# A nanobody against a winged helix-turn-helix domain

The binder covered a mixed surface of helices, loops and short stretches of strand on a winged helix-turn-helix domain-containing protein from Pseudomonadota. Exposed leucines and threonines lay there among arginines and acidic side chains. All structures and binding outcomes here were computed, not measured.

Target sequence: RLIFFFIVLVYIEIDTDSYLARVRTAGTEVPITLTLTEFRLLAHMARSPSRVFTRGELLDACMADVSALERTVDSHICRLRKKLEQAGAPGMPEVMRGVGYRLRGVQ

Starting nanobody: QVQLVESGGGVVQAGGSLRLSCAASGSNLRLLEMAWYRQAPGNVRRLVAAISTDGTTINYEDSVRGRFTISRDNAENTVSLQMNSLKPEDTAIYYCNVDYEDLDDDDVGDSWGQGTQVTVSS

Computed backbone of the complex, before any changes:
Amino acid sequence: RLIFFFIVLVYIEIDTDSYLARVRTAGTEVPITLTLTEFRLLAHMARSPSRVFTRGELLDACMADVSALERTVDSHICRLRKKLEQAGAPGMPEVMRGVGYRLRGVQ
Amino acid sequence: QVQLVESGGGVVQAGGSLRLSCAASGSNLRLLEMAWYRQAPGNVRRLVAAISTDGTTINYEDSVRGRFTISRDNAENTVSLQMNSLKPEDTAIYYCNVDYEDLDDDDVGDSWGQGTQVTVSS
């Protein structure tokens, strides 16, 4: 199953069958090496890109070990952000201070 | 820091079997989900299989489902990958990855092993 996320000149393709993600910009395609946790976070938020998810919601939906600390979500989001930036999709996921995260709001 | 040591790679003929093992060590760590990834030449590293701490959540990449089995031994902090019915397409460097929480300094992360080569000849 494919999930697509598109914002002005940036297209993120998420393949939930193969656990692979790619960023496409201006005719280039960059595959991204994500850990499974990073992949789950990306895929989950991409289904509702403008929705703000709390750390608890992301932990429950995306971490295999529900006993994991909520700050573990912060660490994986930080790593996901860097990988997306390196692939040409900077500034996502967005931090909503005091609330949680969303993939990208309307700008 | 978690130290990871992979073993069990080698050369095998198509239809054969191999068992990979990855042992995790470090002081005062809580180990979470463990996983195997593989990287063929010219390709990105991609998920093969993952297993949660209590073994109740297991994921397989579609091309290995039914042929590979992931398991873990929490007493030995070890994750294993039993690979049966091997195909030339399974040739790759296999890496383990472990999510962890450092109980001493509230730091969290993941760590990679050095990789072990699996070569399947036809």

Numbering is sequential along each chain, and residues belong to the binder unless marked as the target's. Each variant was compared with the parent sequence, the best design at that point, which carried on unless a replacement is noted.

## The CDR loops and the target's charged residues

With arginine 30 to glutamine, alanine 50 to asparagine and aspartate 110 to phenylalanine, predicted engagement was greatly impaired. No reliable complex emerged. In the parent, Arg30 in CDR1 had hydrogen-bonded to the backbone of target Ser67, Ala50 in CDR2 had grazed target Leu36, and Asp110 in CDR3 had formed a salt bridge with target Arg79, which phenylalanine cannot make.

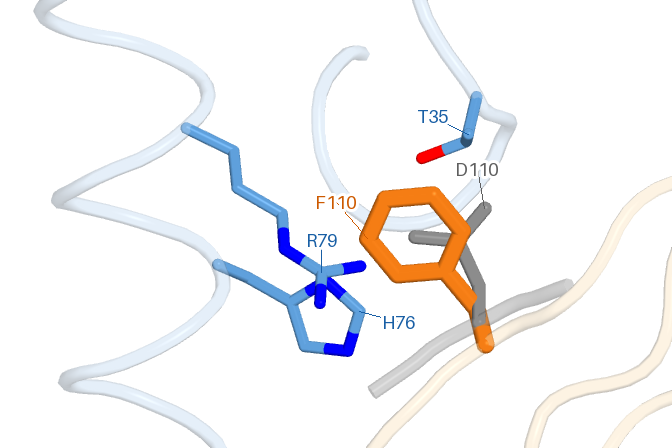
Aspartate 110 to phenylalanine, overlaid on the parent pose, with the old side chain gray, the new one orange and target Thr35, His76 and Arg79 blue. In every panel, a dashed line is a polar contact in that particular model; the discussion ignores those that don't recur across predictions.

The variant with threonine 57 to isoleucine, asparagine 59 to aspartate and aspartate 99 to serine had a far looser predicted grip. Asn59 had hydrogen-bonded to target Arg40, Asp99 to target Thr37, and Thr57 had rested on target Ala64. Aspartate might seem to suit an arginine, but the binder could no longer be placed with confidence.

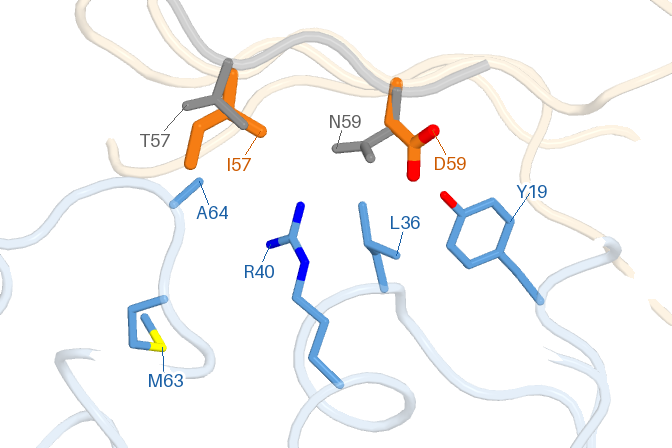
Threonine 57 to isoleucine and asparagine 59 to aspartate, overlaid near target Arg40 and Ala64.

Asparagine 59 to tryptophan, glutamate 101 to tryptophan and aspartate 106 to arginine gave much poorer predicted binding. Glu101 had hydrogen-bonded to target Leu69 and Thr72, and Asp106 had paired with target Arg71. The new pose was uncertain, but two bulky rings and a reversed charge were plausible liabilities.

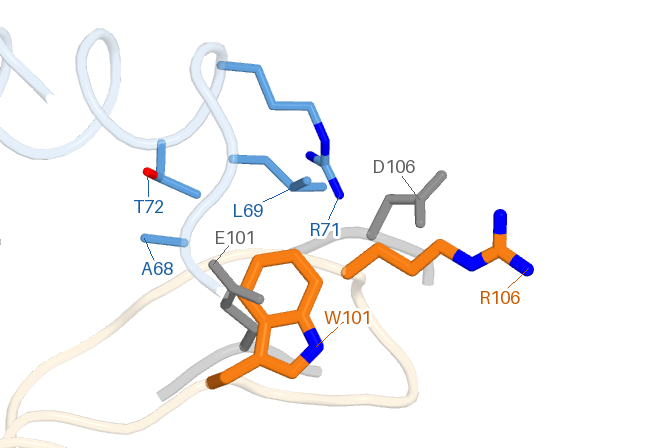
Glutamate 101 to tryptophan and aspartate 106 to arginine, near target Leu69, Arg71 and Thr72.

Leucine 32 to arginine, aspartate 54 to tyrosine and glutamate 101 to aspartate severely undermined the modelled interaction. Arg32 only brushed target Asp65, where leucine had packed, and Tyr54 found no lasting partner. Asp101 lost both of glutamate's hydrogen bonds, perhaps for lack of reach.

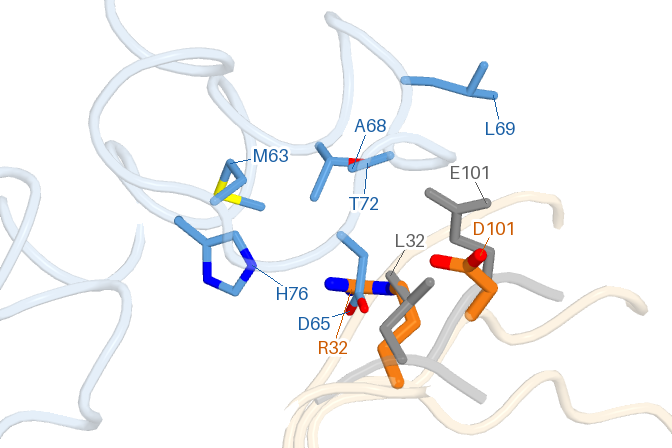
Leucine 32 to arginine and glutamate 101 to aspartate, near target Asp65, Leu69 and Thr72.

Glutamate 33 to isoleucine with aspartate 54 to lysine was predicted to leave binding about unchanged. Position 33 traded a salt bridge with target Arg40 for hydrophobic packing against target Leu36 and Val66, apparently an even exchange, while Lys54 only skimmed the surface. Neither substitution was kept.

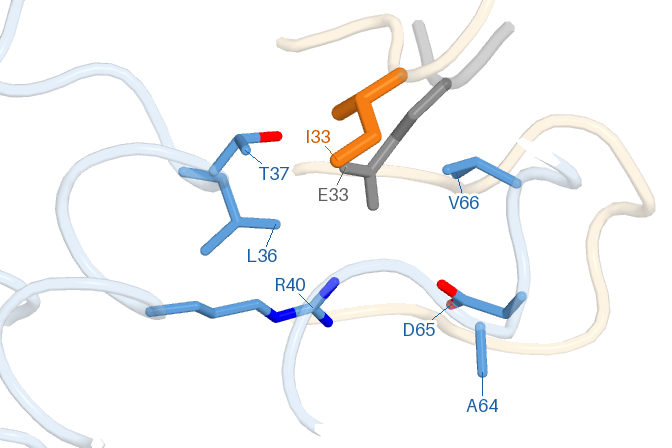
Glutamate 33 to isoleucine, near target Leu36, Arg40 and Val66.

When the binder took on threonine 57 to proline, aspartate 99 to glutamate and aspartate 106 to glycine, predicted engagement fell sharply. No dependable pose remained. Glycine could not keep the salt bridge to target Arg71, and proline may have strained CDR2.

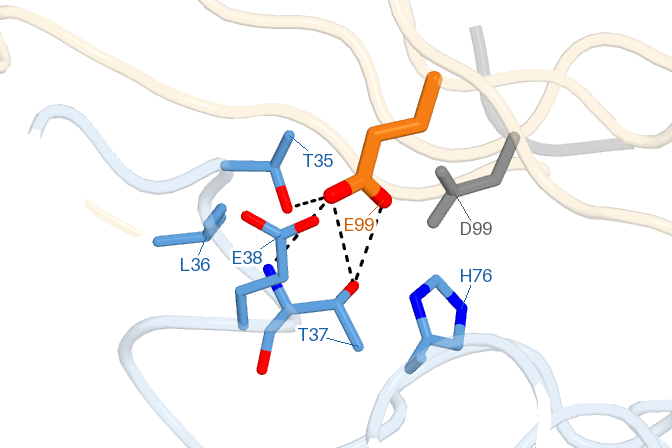
Aspartate 99 to glutamate, near target Thr35, Leu36 and Thr37.

## Around the target's Ala64 to Ser67 loop

With leucine 32 to glycine, glutamate 33 to arginine and asparagine 97 to threonine, the computed grip was far looser. The geometry was unresolved, but glycine removed the side chain that had lain against target Asp65, and Arg33 may have repelled target Arg40. Asn97 had made only glancing contact with target Thr35.

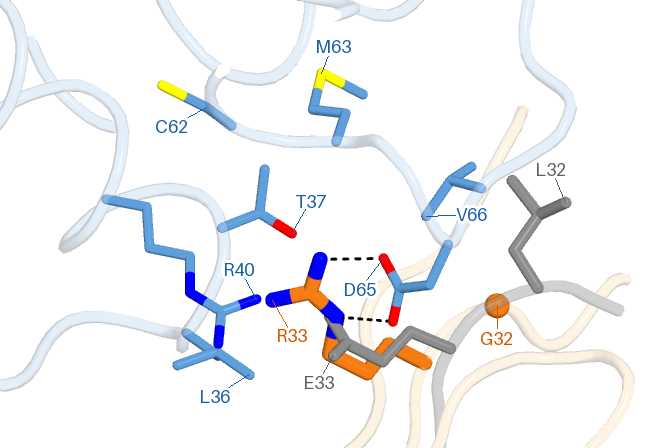
Glutamate 33 to arginine and leucine 32 to glycine, near target Arg40 and Asp65.

The variant carrying arginine 30 to phenylalanine, glutamate 33 to aspartate and aspartate 107 to glutamine showed much poorer predicted binding. It had no trustworthy pose. Phenylalanine's side chain could not hydrogen-bond to target Ser67, the shorter Asp33 may have missed target Arg40, and Gln107 removed a negative charge near target Arg71.

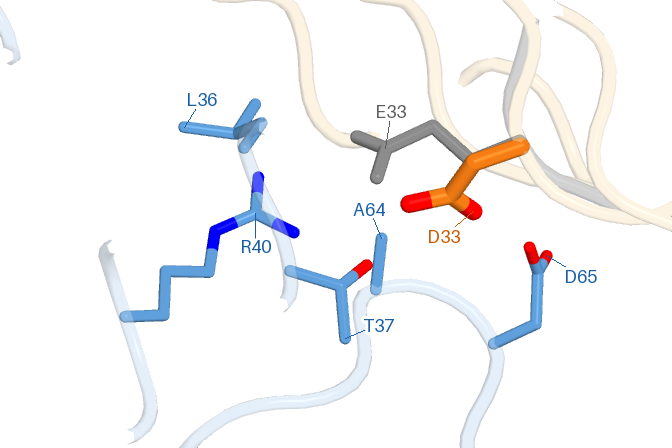
Glutamate 33 to aspartate, overlaid near target Arg40, Ala64 and Asp65.

Serine 52 to aspartate, asparagine 97 to isoleucine and aspartate 106 to asparagine badly undermined the predicted interaction. Ser52 had nestled against target Ala64, so an acid there might be repelled by neighbouring target Asp65. Asn106 also lacked the charge that had attracted target Arg71. No reliable structure was available to check either idea.

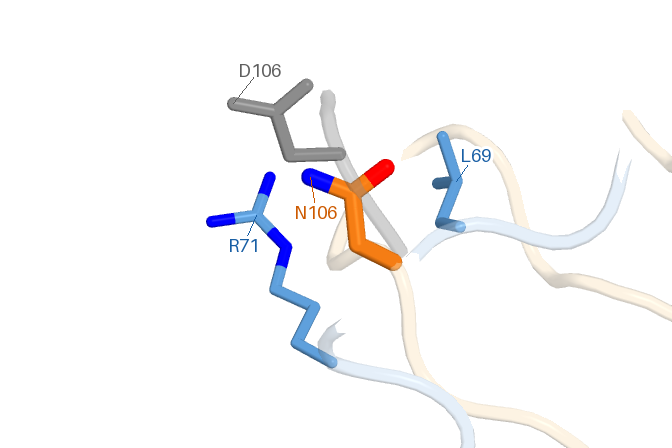
Aspartate 106 to asparagine, near target Leu69 and Arg71.

Serine 52 to valine, aspartate 54 to tyrosine and threonine 57 to isoleucine were predicted to make a far poorer binder. All three CDR2 positions had faced target Ala64 or Asp65. Larger, more hydrophobic side chains may have crowded that loop, although their placement was uncertain.

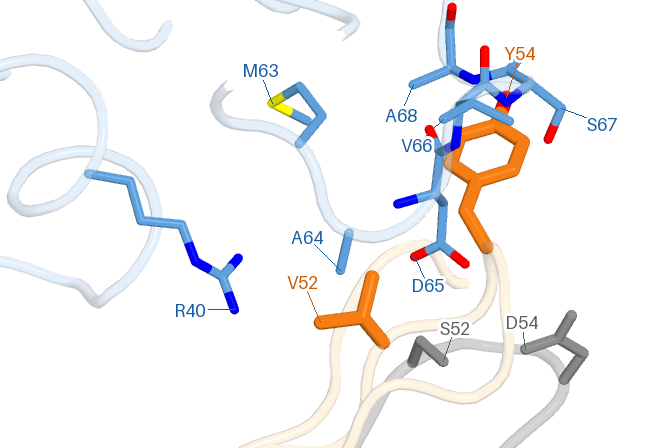
Serine 52 to valine and aspartate 54 to tyrosine, overlaid near target Ala64 and Asp65.

With leucine 32 to asparagine, glutamate 33 to leucine and threonine 57 to asparagine, predicted engagement was impaired. Asn32 met target Val66 and Leu33 met target Leu36. These contacts apparently did not repay the loss of the salt bridge to target Arg40, the packing against target Ala64 and Thr53's backbone hydrogen bond to target Asp65.

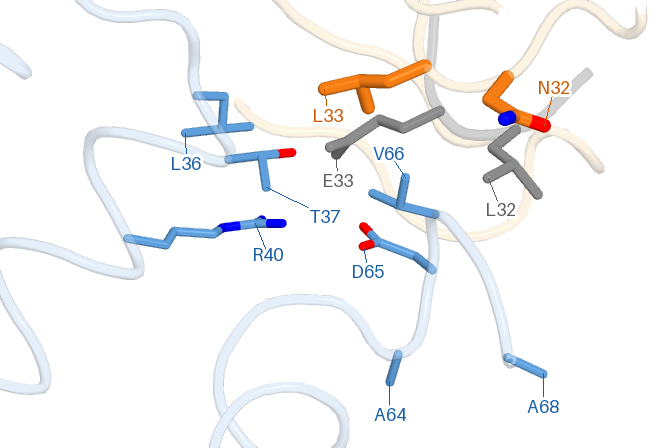
Glutamate 33 to leucine and leucine 32 to asparagine, near target Leu36, Arg40 and Val66.

## Target Arg71 and the Thr35 to Thr37 stretch

Asparagine 28 to glycine with aspartate 106 to glutamate tightened the predicted grip, and this variant became the parent sequence. Position 28 had no stable contact before or after. Glu106 kept the packing and backbone hydrogen bond with target Arg71 but lost the salt bridge, while framework Arg45 settled against target Thr33. These contacts did not clearly explain the gain.

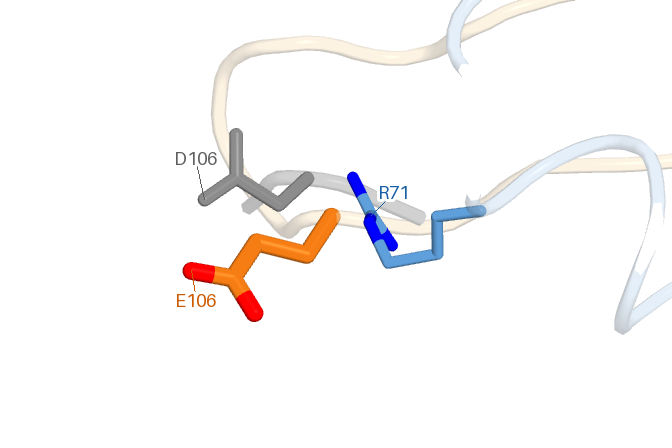
Aspartate 106 to glutamate, beside target Arg71.

Glutamate 33 to tyrosine with threonine 53 to tyrosine showed much poorer computed binding. Both original residues had hydrogen-bonded to target Asp65, and Glu33 had paired with target Arg40. No convincing complex formed, possibly because two aromatic rings did not fit there.

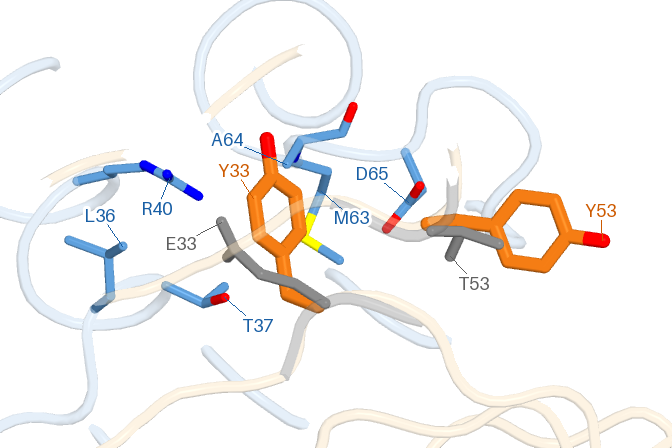
Glutamate 33 to tyrosine and threonine 53 to tyrosine, overlaid near target Arg40 and Asp65.

Threonine 53 to serine, aspartate 54 to lysine and aspartate 99 to glutamate undermined the modelled interaction. Ser53 preserved the hydrogen bonds to target Asp65, Lys54 added one through its backbone, and Glu99 bonded to target Thr35 and Thr37. However, Leu32 and Glu33 lost contacts with the target's Asp65 loop, and Glu33 also bonded to target Thr37. Two acids converging on one threonine may have been costly.

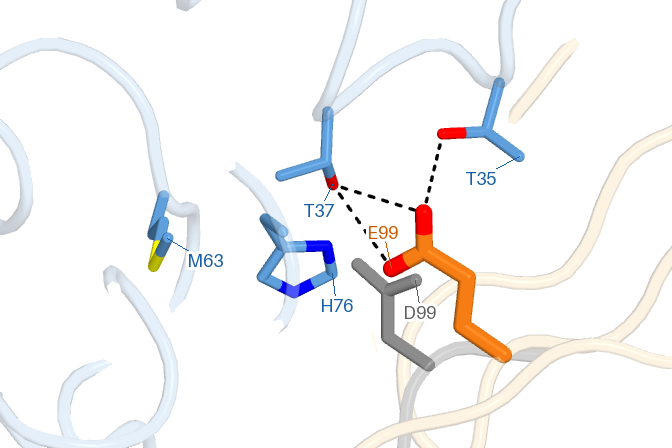
Aspartate 99 to glutamate, near target Thr35 and Thr37.

Glutamate 33 to isoleucine, aspartate 54 to lysine and aspartate 99 to glutamate were predicted to make a better binder, and all three entered the parent sequence. Ile33 packed against target Leu36 and Val66, while Lys54 had no persistent contact. Glu99 lay against target Thr35 and added hydrogen bonds to the backbone of target Leu36 and Thr37, at the start of a helix, where free amide groups suit a carboxylate. Neither Ile33 nor Glu99 had appeared in an improved variant without the other, suggesting that removing one acid let the longer one settle.

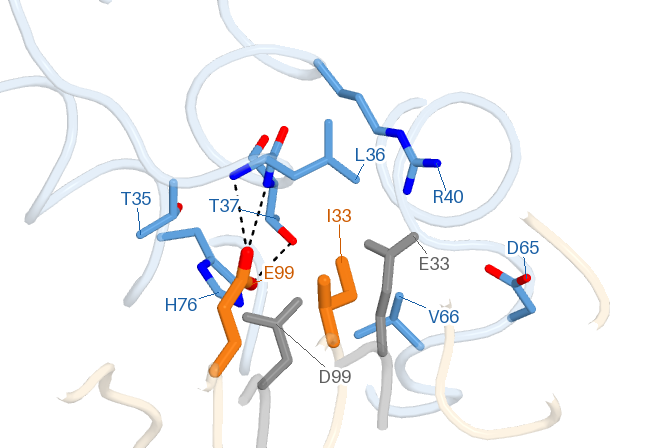
Glutamate 33 to isoleucine and aspartate 99 to glutamate, near target Thr35, Leu36, Thr37 and Val66.

## CDR2 between target Tyr19 and Asp65

With alanine 50 to glutamate and asparagine 59 to isoleucine, predicted engagement was severely impaired. The pose was indeterminate, but isoleucine could not reproduce Asn59's hydrogen bonds to target Tyr19 and Arg40, and Glu50 probably brought a charge beside hydrophobic target Leu36.

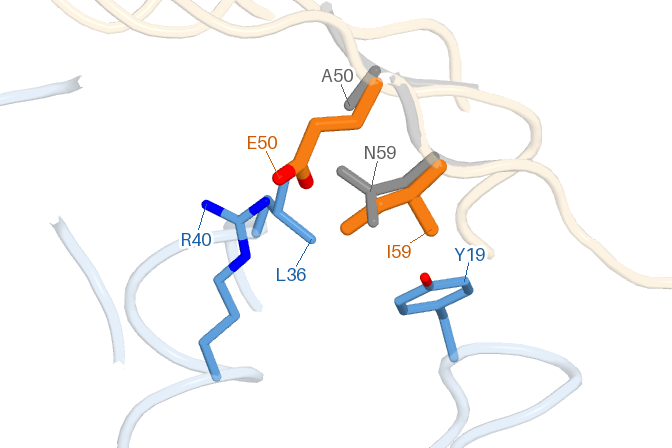
Asparagine 59 to isoleucine and alanine 50 to glutamate, overlaid near target Tyr19, Leu36 and Arg40.

Threonine 53 to serine, threonine 57 to lysine and isoleucine 58 to proline gave a tighter predicted grip and were carried forward. Ser53 touched the target only lightly, Lys57 gave up a hydrogen bond to target Asp65, and Pro58 made no consistent contact. The benefit may have come indirectly from a reshaped CDR2, since Ser52 gained a hydrogen bond to the backbone of target Asp65 and Arg30 regained one to target Ser67.

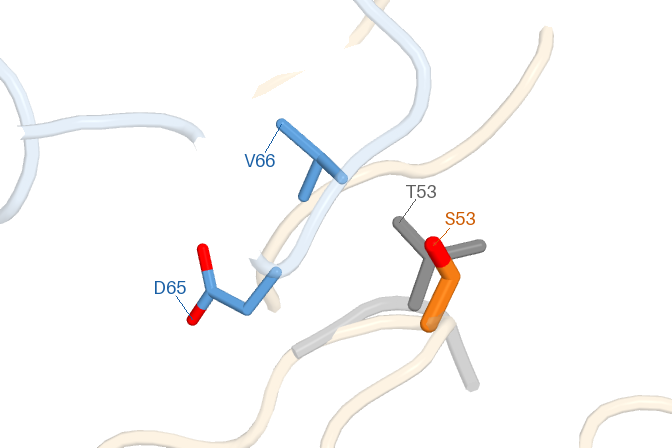
Threonine 53 to serine, near target Asp65 and Val66.

Alanine 50 to isoleucine, serine 52 to alanine and glycine 109 to glutamine showed much poorer predicted binding. No credible pose was found. Ala52 lacked the hydroxyl that had engaged target Asp65, and the other substitutions added bulk where small residues had just reached target Leu36 and Arg79.

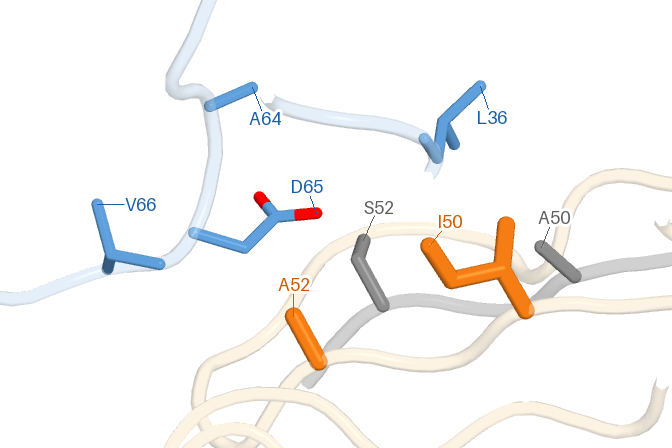
Serine 52 to alanine and alanine 50 to isoleucine, near target Leu36 and Asp65.

## The whole interface

The best design carried Gly28, Ile33, Ser53, Lys54, Lys57, Pro58, Glu99 and Glu106. It was predicted to bind far better than the starting nanobody, with a confidently modelled interface.

Final sequence: QVQLVESGGGVVQAGGSLRLSCAASGSGLRLLIMAWYRQAPGNVRRLVAAISSKGTKPNYEDSVRGRFTISRDNAENTVSLQMNSLKPEDTAIYYCNVEYEDLDDEDVGDSWGQGTQVTVSS

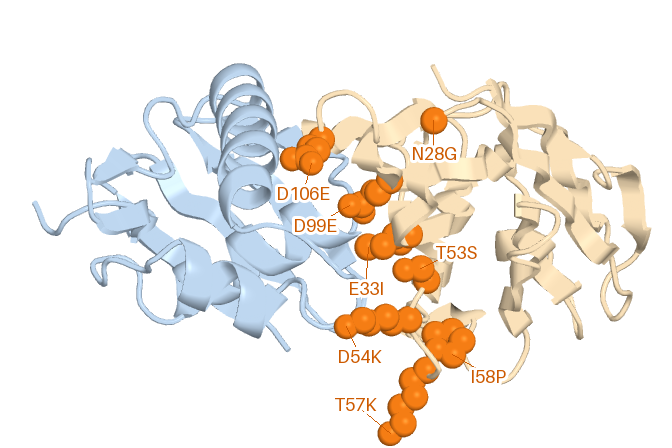
The final complex, with the target pale blue, the binder pale orange and the substituted side chains as orange spheres.

The predictions favored hydrophobic isoleucine at 33 against target Leu36, together with glutamate at 99 reaching target Thr35 to Thr37. They also favored a small hydroxyl at 52 for target Asp65, asparagine at 59 for target Tyr19 and Arg40, and an acid at 106, where glutamate ultimately formed a salt bridge with target Arg71. Arg30 and Leu32 held target Ser67 and Val66, while framework Tyr37 and residues 44 to 47 covered the target's strands and adjoining loop.

The predictions disfavored variants that enlarged Ala50, replaced Ser52 or Asn59, removed the acid at 106, or put arginine, aspartate or tyrosine at 33. Because every variant combined substitutions, these preferences were inferred from patterns rather than isolated position by position.